Researcher: The target is an HPt domain-containing protein from Planctomycetia.

Target sequence: MGERGKGATKAQQECEMSIQSISKPLYSELGDDPDLAEIVEMFVDEMPDRIESMLNCVDKNDWEGLGRIAHQLKGAAGSYGFGQITPYAAQLEHDCRSQAGDQAMIASCRELAGICRRIRSGAPS

Starting minibinder: QKFTKRERFQIVREAILEINDIFDELEKKVGDDEELKKELEELKREVQIKTAYFILKILKKINEQQ

In silico complex, binder last:
């Protein structure tokens, strides 16, 4: 029971603080279209669960599942106005389909998760 | 029966993904024509956006009638 919260929690907290302090928010290219704002909000709200799913695939060495998530993001992110995600998703999908090696797939997954963490609903002020 | 926010999003998400799959098949037939590939990608985005808009509009109208 006592081991779960040690080192990992503290290191995770410090890493998240560093990343958050340098990350720039990304807003949807559809952000000022009130008819589509609900779709953008839903895509943004579901992204943390999608990131967790990608990381779980890495933990389980489920590269086929990781590639499927990447494929879905590649095909859809632009339609939610987040076309900046598409090349990162394409790279991860390619790496998974070609079995580019664990380190390459993990690196591509981190890059994709990083940009996915930056998305926000609404419009820049 | 009313469609919840989550159900409406699921319907839209599935439509967007199905449209993507159709356009992936079309892109395979385009071959090496990079200009036509670009035009196809632009059309896909437009179709996906218009489809999402109308699905939400229709589902909201159904909810108002219920």
């Amino acid at each position: 029971m006592g081991e779960r919260g040690k080192g990992a929690t503290k290191a995770q907290q410090e890493c998240e603080m560093s990343i958050q302090s340098i990350s720039k928010p990304l807003y949807s290219e559809l952000g000022d279209d009130p008819d589509l704002a609900e779709i953008v909000e839903m895509f943004v709200d579901e992204m943390p669960d999608r990131i967790e799913s990608m990381l779980n695939c890495v933990d389980k060495n489920d590269w086929e599942g990781l590639g499927r998530i990447a494929h879905q993001l590649k095909g859809a992110a632009g339609s939610y106005g987040f076309g900046q995600i598409t090349p990162y998703a394409a790279q991860l999908e390619h790496d998974c389909r070609s079995q580019a090696g664990d380190q390459a797939m993990i690196a591509s997954c981190r890059e994709l998760a990083g940009i996915c963490r930056r998305i926000r609903s609404g419009a820049p002020s | 029966q009313k469609f919840t926010k989550r159900e409406r999003f699921q319907i839209v998400r599935e439509a967007i993904l199905e449209i993507n799959d159709i356009f992936d098949e079309l892109e395979k037939k385009v071959g090496d024509d990079e200009e036509l590939k670009k035009e196809l990608e632009e059309l896909k985005r437009e179709v996906q956006i218009k489809t999402a808009y109308f699905i939400l509009k229709i589902l909201k109208k159904i909810n108002e009638q219920q």

Modeller: All structures and binding effects here are predicted by computation, not measured in a laboratory.

Researcher: Is Phe9Lys, in the binder's first helix, an upgrade or a downgrade?

Modeller: A predicted downgrade. Phe9 rests against the target's Met42 and Glu46, whereas the mutant cannot be placed on the target with confidence. A flexible, charged side chain probably replaces that ring poorly.

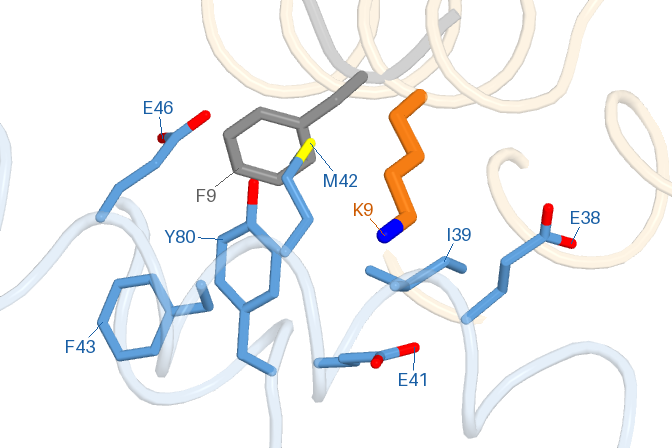
Phe9Lys near the target's Met42 and Glu46, with the old side chain gray, the new one orange and target residues blue. Only one of the repeated predictions is pictured each time, with dashes for its possible hydrogen bonds; some don't hold up in repeat predictions, and the text doesn't count them.

Researcher: Should Leu17Val, in the same helix, count as a gain of binding?

Modeller: No, it is predicted to be neutral. Leucine reaches the target's Gln72 and the shorter valine makes no lasting contact, so that touch seems dispensable in this design.

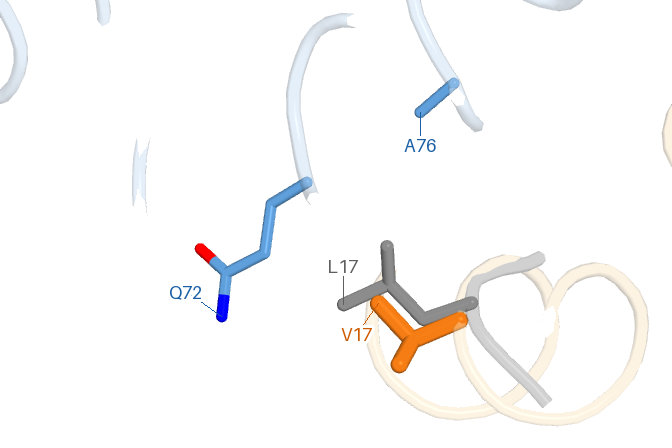
Leu17Val with the target's Gln72 and Ala76.

Researcher: What is the effect of Asp24Thr, further along that helix?

Modeller: Neutral, as modelled. Both side chains only graze the target's His71, so the charge probably matters little there.

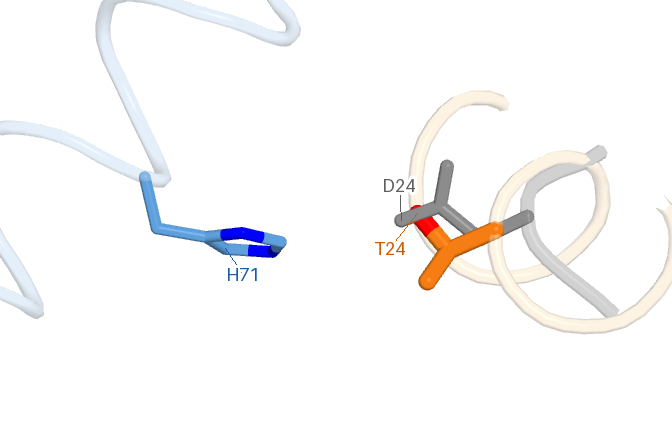
Asp24Thr beside the target's His71.

Researcher: Is Arg8Gln, early in that helix, a step up or down?

Modeller: Neither; a predicted sideways move. Arginine forms a salt bridge with the target's Glu38, and glutamine finds no steady partner. The binder's Lys60 also pairs with Glu38, which may cushion the loss.

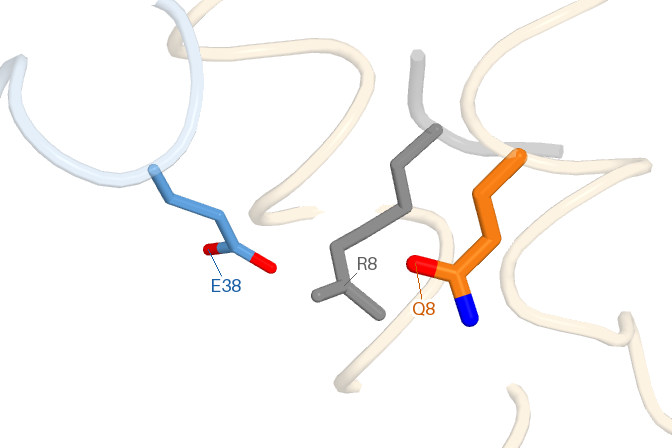
Arg8Gln with the target's Glu38.

Researcher: Does Asn20Ser, in the first helix, gain binding?

Modeller: No, computed binding holds level. Asparagine brushes the target's His71 and Gly75. Serine settles against Gly75, and the binder's Gln48 gains a hydrogen bond to that glycine's backbone, without a clear benefit.

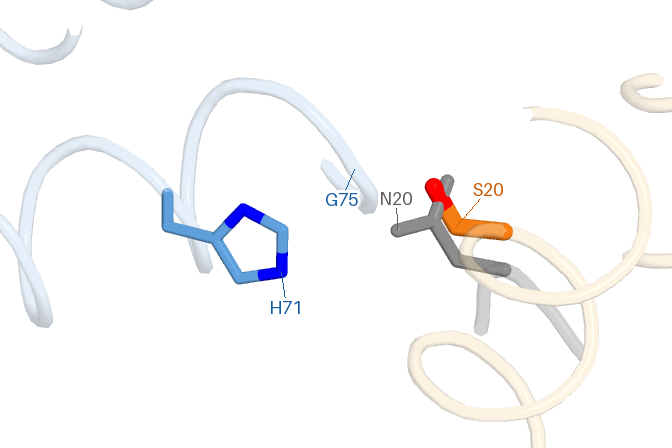
Asn20Ser near the target's His71 and Gly75.

Researcher: What is the verdict on Phe9Leu?

Modeller: Negative, by prediction. The ring's packing against the target's Met42 and Glu46 gives way to an uncertain binding arrangement. Leucine is hydrophobic too, so the site seems to need aromatic size or shape as well.

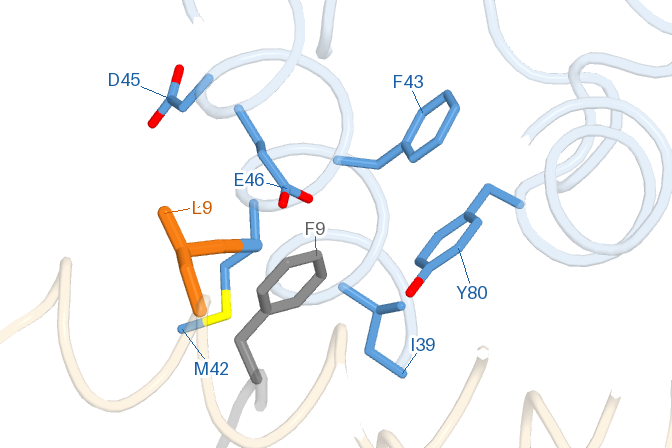
Phe9Leu amid the target's Ile39, Met42, Phe43, Glu46 and Tyr80.

Researcher: Is Lys44Leu, in the binder's second helix, an upgrade or a downgrade?

Modeller: Neither, the predictions say. Both residues merely skim the target's Gly75, leaving leucine little to bury. The starting sequence remains the best design so far.

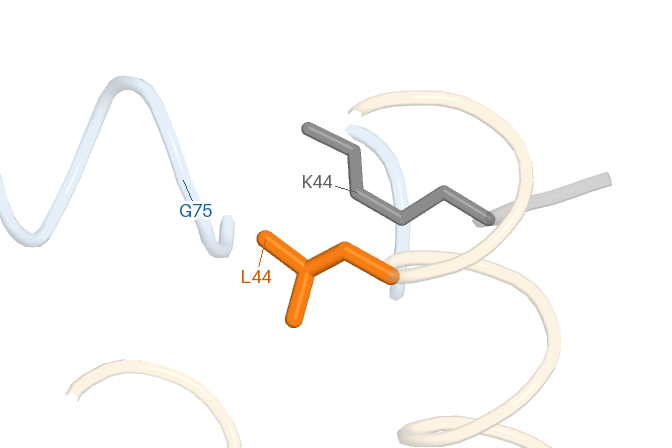
Lys44Leu near the target's Gly75.

Researcher: Is Phe9Tyr a gain-of-binding mutant?

Modeller: Yes, with a large predicted gain. Tyrosine keeps the packing against the target's Met42 and Glu46, extends it to Ile39, Phe43 and Tyr80, and hydrogen-bonds to Glu46 and Arg50. Its hydroxyl probably anchors the ring at the polar edge of a hydrophobic patch.

Elsewhere, the binder's Lys5 and Arg6 now lean on the target's Glu38 and Met42, respectively, and the binder's Gln48 bonds to the target's Gly75 backbone. This becomes the best design so far, and the next mutants carry Tyr9.

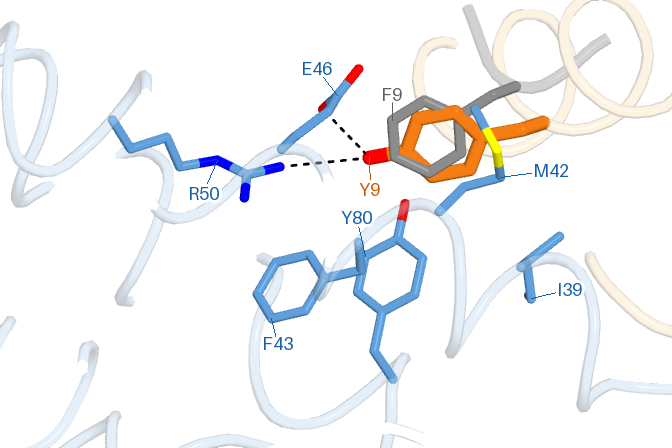
Phe9Tyr among the target's Ile39, Met42, Phe43, Glu46, Arg50 and Tyr80.

Researcher: In brief, what does Tyr53Trp do in the second helix?

Modeller: Its predicted effect is strongly negative. Tyrosine lies against the target's Asp35 and Leu36, while tryptophan keeps only Asp35. The wider ring may fit poorly where this acidic loop meets a helix.

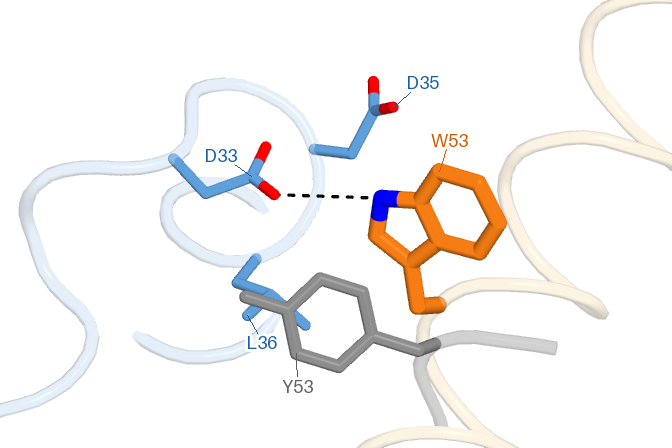
Tyr53Trp with the target's Asp33, Asp35 and Leu36.

Researcher: Is Leu17Thr a step up or down?

Modeller: A large step down, as modelled. The contact with the target's Gln72 goes, the binder's Arg6 leaves the target's Met42, and the binder's Tyr53 leaves the target's Leu36. Valine also lost Gln72 and was tolerated, so threonine's polarity may be responsible. But valine was judged before Tyr9 arrived, which blurs the comparison.

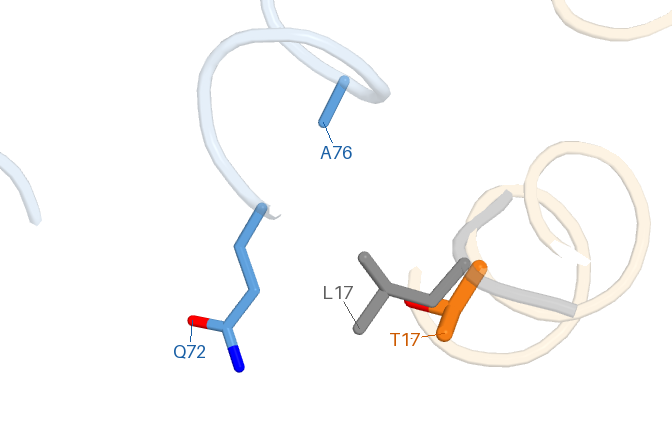
Leu17Thr beside the target's Gln72 and Ala76.

Researcher: Does Ile49Leu, in the second helix, gain binding?

Modeller: No, predicted binding falls sharply. Isoleucine touches the target's Leu30 and Ser79, and leucine holds only Leu30. As the two are isomers, branching close to the backbone is probably what suits this spot.

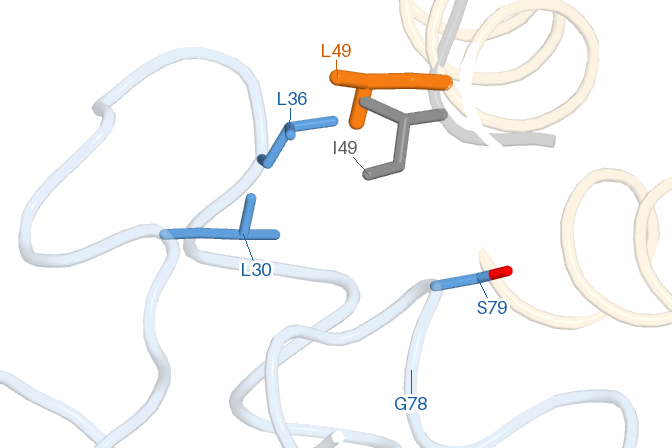
Ile49Leu with the target's Leu30 and Ser79.

Researcher: How would you sum up Tyr53Met?

Modeller: Strongly negative, in the predictions. Methionine keeps tyrosine's contact with the target's Leu36 but drops Asp35, and the binder's Lys60 loses its salt bridge to the target's Glu38. Together with tryptophan, this suggests the position must engage both Asp35 and Leu36.

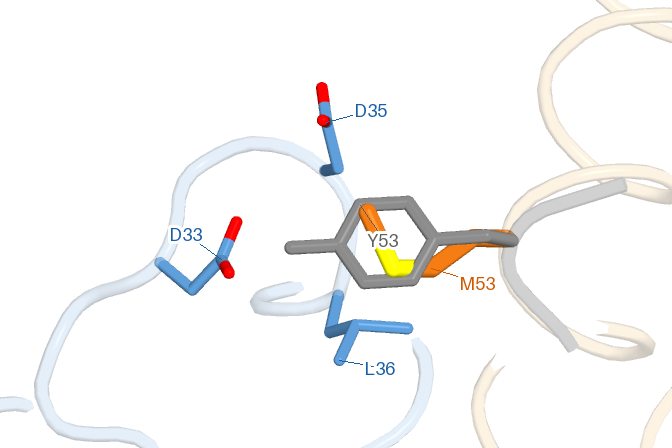
Tyr53Met near the target's Asp35 and Leu36.

Researcher: Is Tyr53Arg an upgrade or a downgrade?

Modeller: A predicted upgrade. Arginine preserves tyrosine's packing against the target's Asp35 and Leu36 and adds salt bridges to Asp33 and Asp35. Its long stem apparently does the ring's job while its positive tip complements the acidic loop. The binder's Arg6 also gains a salt bridge to the target's Glu46. With Tyr9 and Arg53 carried forward, this is now the best design so far.

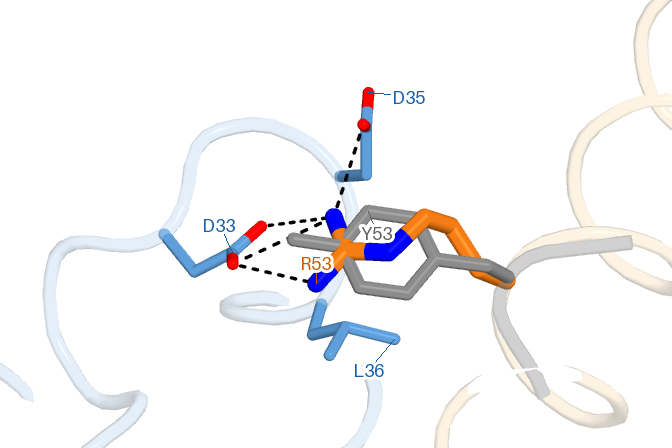
Tyr53Arg with the target's Asp33, Asp35 and Leu36.

Researcher: Should Lys60Tyr, late in the second helix, count as a gain?

Modeller: No, expected binding is about the same. Lysine's salt bridge with the target's Glu38 becomes a hydrogen bond and packing against that residue, seemingly an even trade. Lys60 stays.

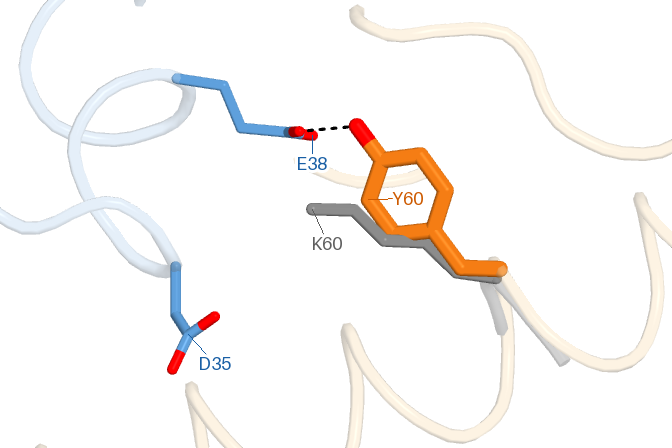
Lys60Tyr near the target's Asp35 and Glu38.

Researcher: What is the effect of Val12Ala, in the first helix?

Modeller: Negative, as computed. Valine sits against the target's Ile39, and alanine makes no steady contact. Trimming it probably leaves a gap in the hydrophobic packing.

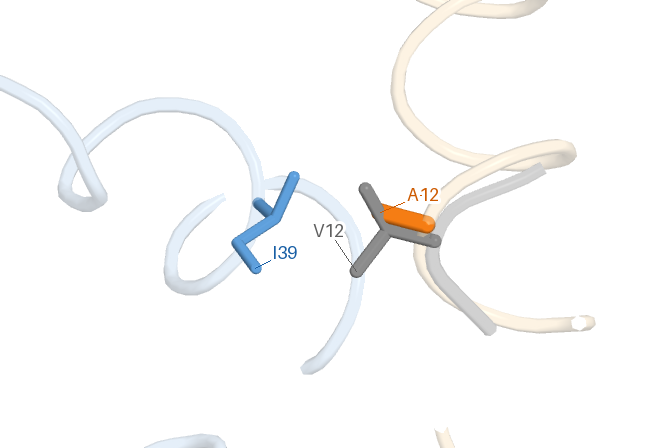
Val12Ala facing the target's Ile39.

Researcher: Is Ile16Leu, one turn along, a step up or down?

Modeller: A predicted step down. Isoleucine nestles against the target's Ala76, Ser79 and Tyr80, but leucine retains only Tyr80. The binder's Gln48 also loses its bond to the target's Gly75 backbone, and the binder's Ile49 leaves the target's Ser79. The changed branching seems to disturb the neighbours too.

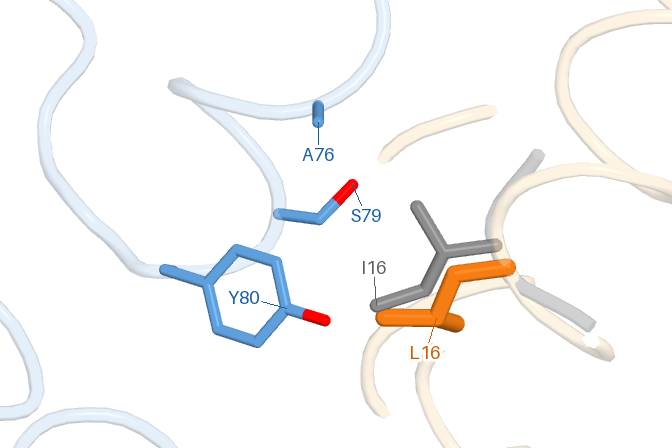
Ile16Leu with the target's Ala76, Ser79 and Tyr80.

Researcher: Does Ile16Trp gain binding?

Modeller: No, it is predicted to lose binding. Tryptophan keeps the target's Ser79 and Tyr80 and trades Ala76 for Ile39, while the binder's Ile49 picks up the target's Leu36. However, the binder's Leu17 parts from the target's Gln72, and the binder's Gln48 loses its Gly75 bond and Ser79 packing. Both substitutions at this position give up Ala76 and the Gly75 bond, suggesting that isoleucine's fit matters more than bulk.

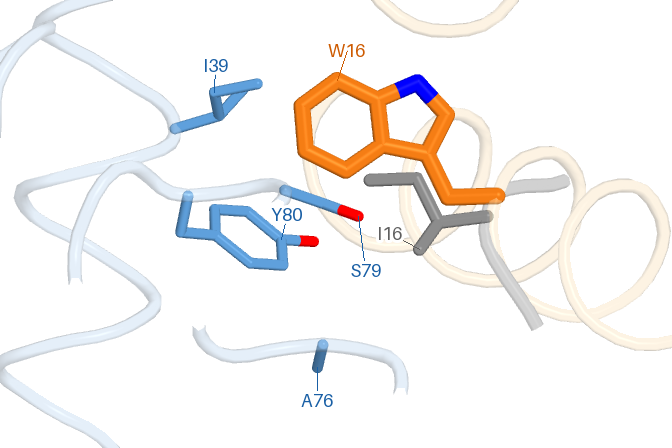
Ile16Trp among the target's Ile39, Ala76, Ser79 and Tyr80.

Researcher: What is the verdict on Lys60Arg?

Modeller: Neutral, by prediction. Arginine keeps lysine's salt bridge to the target's Glu38 and also reaches Asp35, with packing, a salt bridge and a backbone hydrogen bond. Meanwhile the binder's Arg6 loses its pairing with the target's Glu46, which may offset the gain. The substitution is not kept.

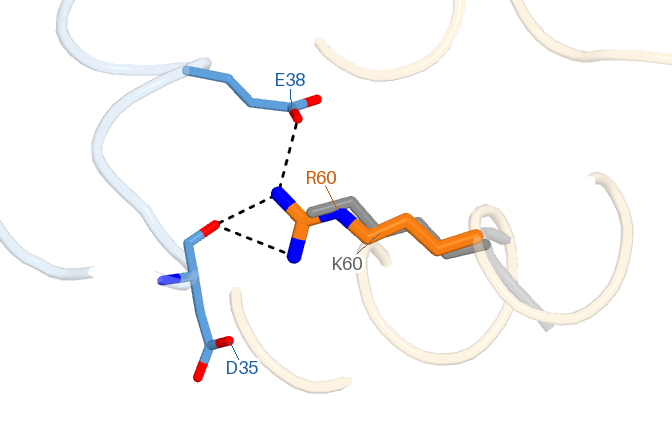
Lys60Arg with the target's Asp35 and Glu38.

Researcher: Which design comes out best overall?

Modeller: Phe9Tyr/Tyr53Arg, which is predicted to bind far better than the start and has a confidently modelled interface.

Its sequence is: QKFTKRERYQIVREAILEINDIFDELEKKVGDDEELKKELEELKREVQIKTARFILKILKKINEQQ

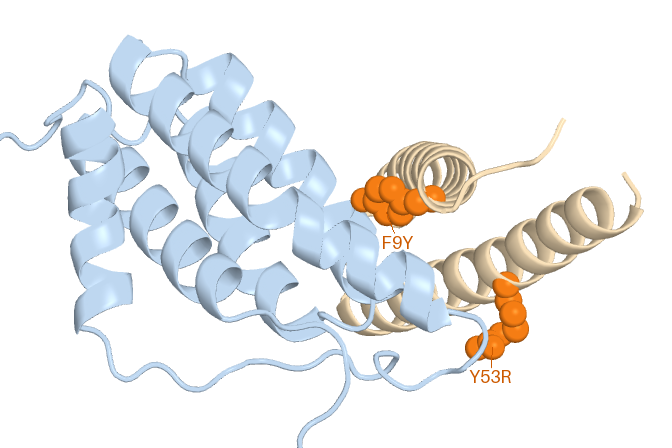
The whole final complex, with the target pale blue, the binder pale orange and the side chains that differ from the start as orange spheres.

Researcher: So what does this target want from a binder?

Modeller: The predictions favor a closely fitted hydrophobic centre bordered by polar partners. Binder position 9 does best with tyrosine, whose ring meets the target's Ile39, Met42, Phe43 and Tyr80 while its hydroxyl can reach Glu46 and Arg50. Binder position 53 does best with arginine, which covers the target's Leu36 and pairs with Asp33 and Asp35.

Between these anchors, the predictions favor beta-branched hydrophobic residues: the binder's Val12 against the target's Ile39, Ile16 against Ala76, Ser79 and Tyr80, and Ile49 against Leu30 and Ser79. Binder positions 8, 20, 24, 44 and 60 tolerate the substitutions tried, without a clear gain.

They disfavor lysine or leucine at binder position 9, alanine at 12, leucine or tryptophan at 16, threonine at 17, leucine at 49, and tryptophan or methionine at 53. Even an isomer can lower predicted binding here, so shape deserves as much attention as chemistry.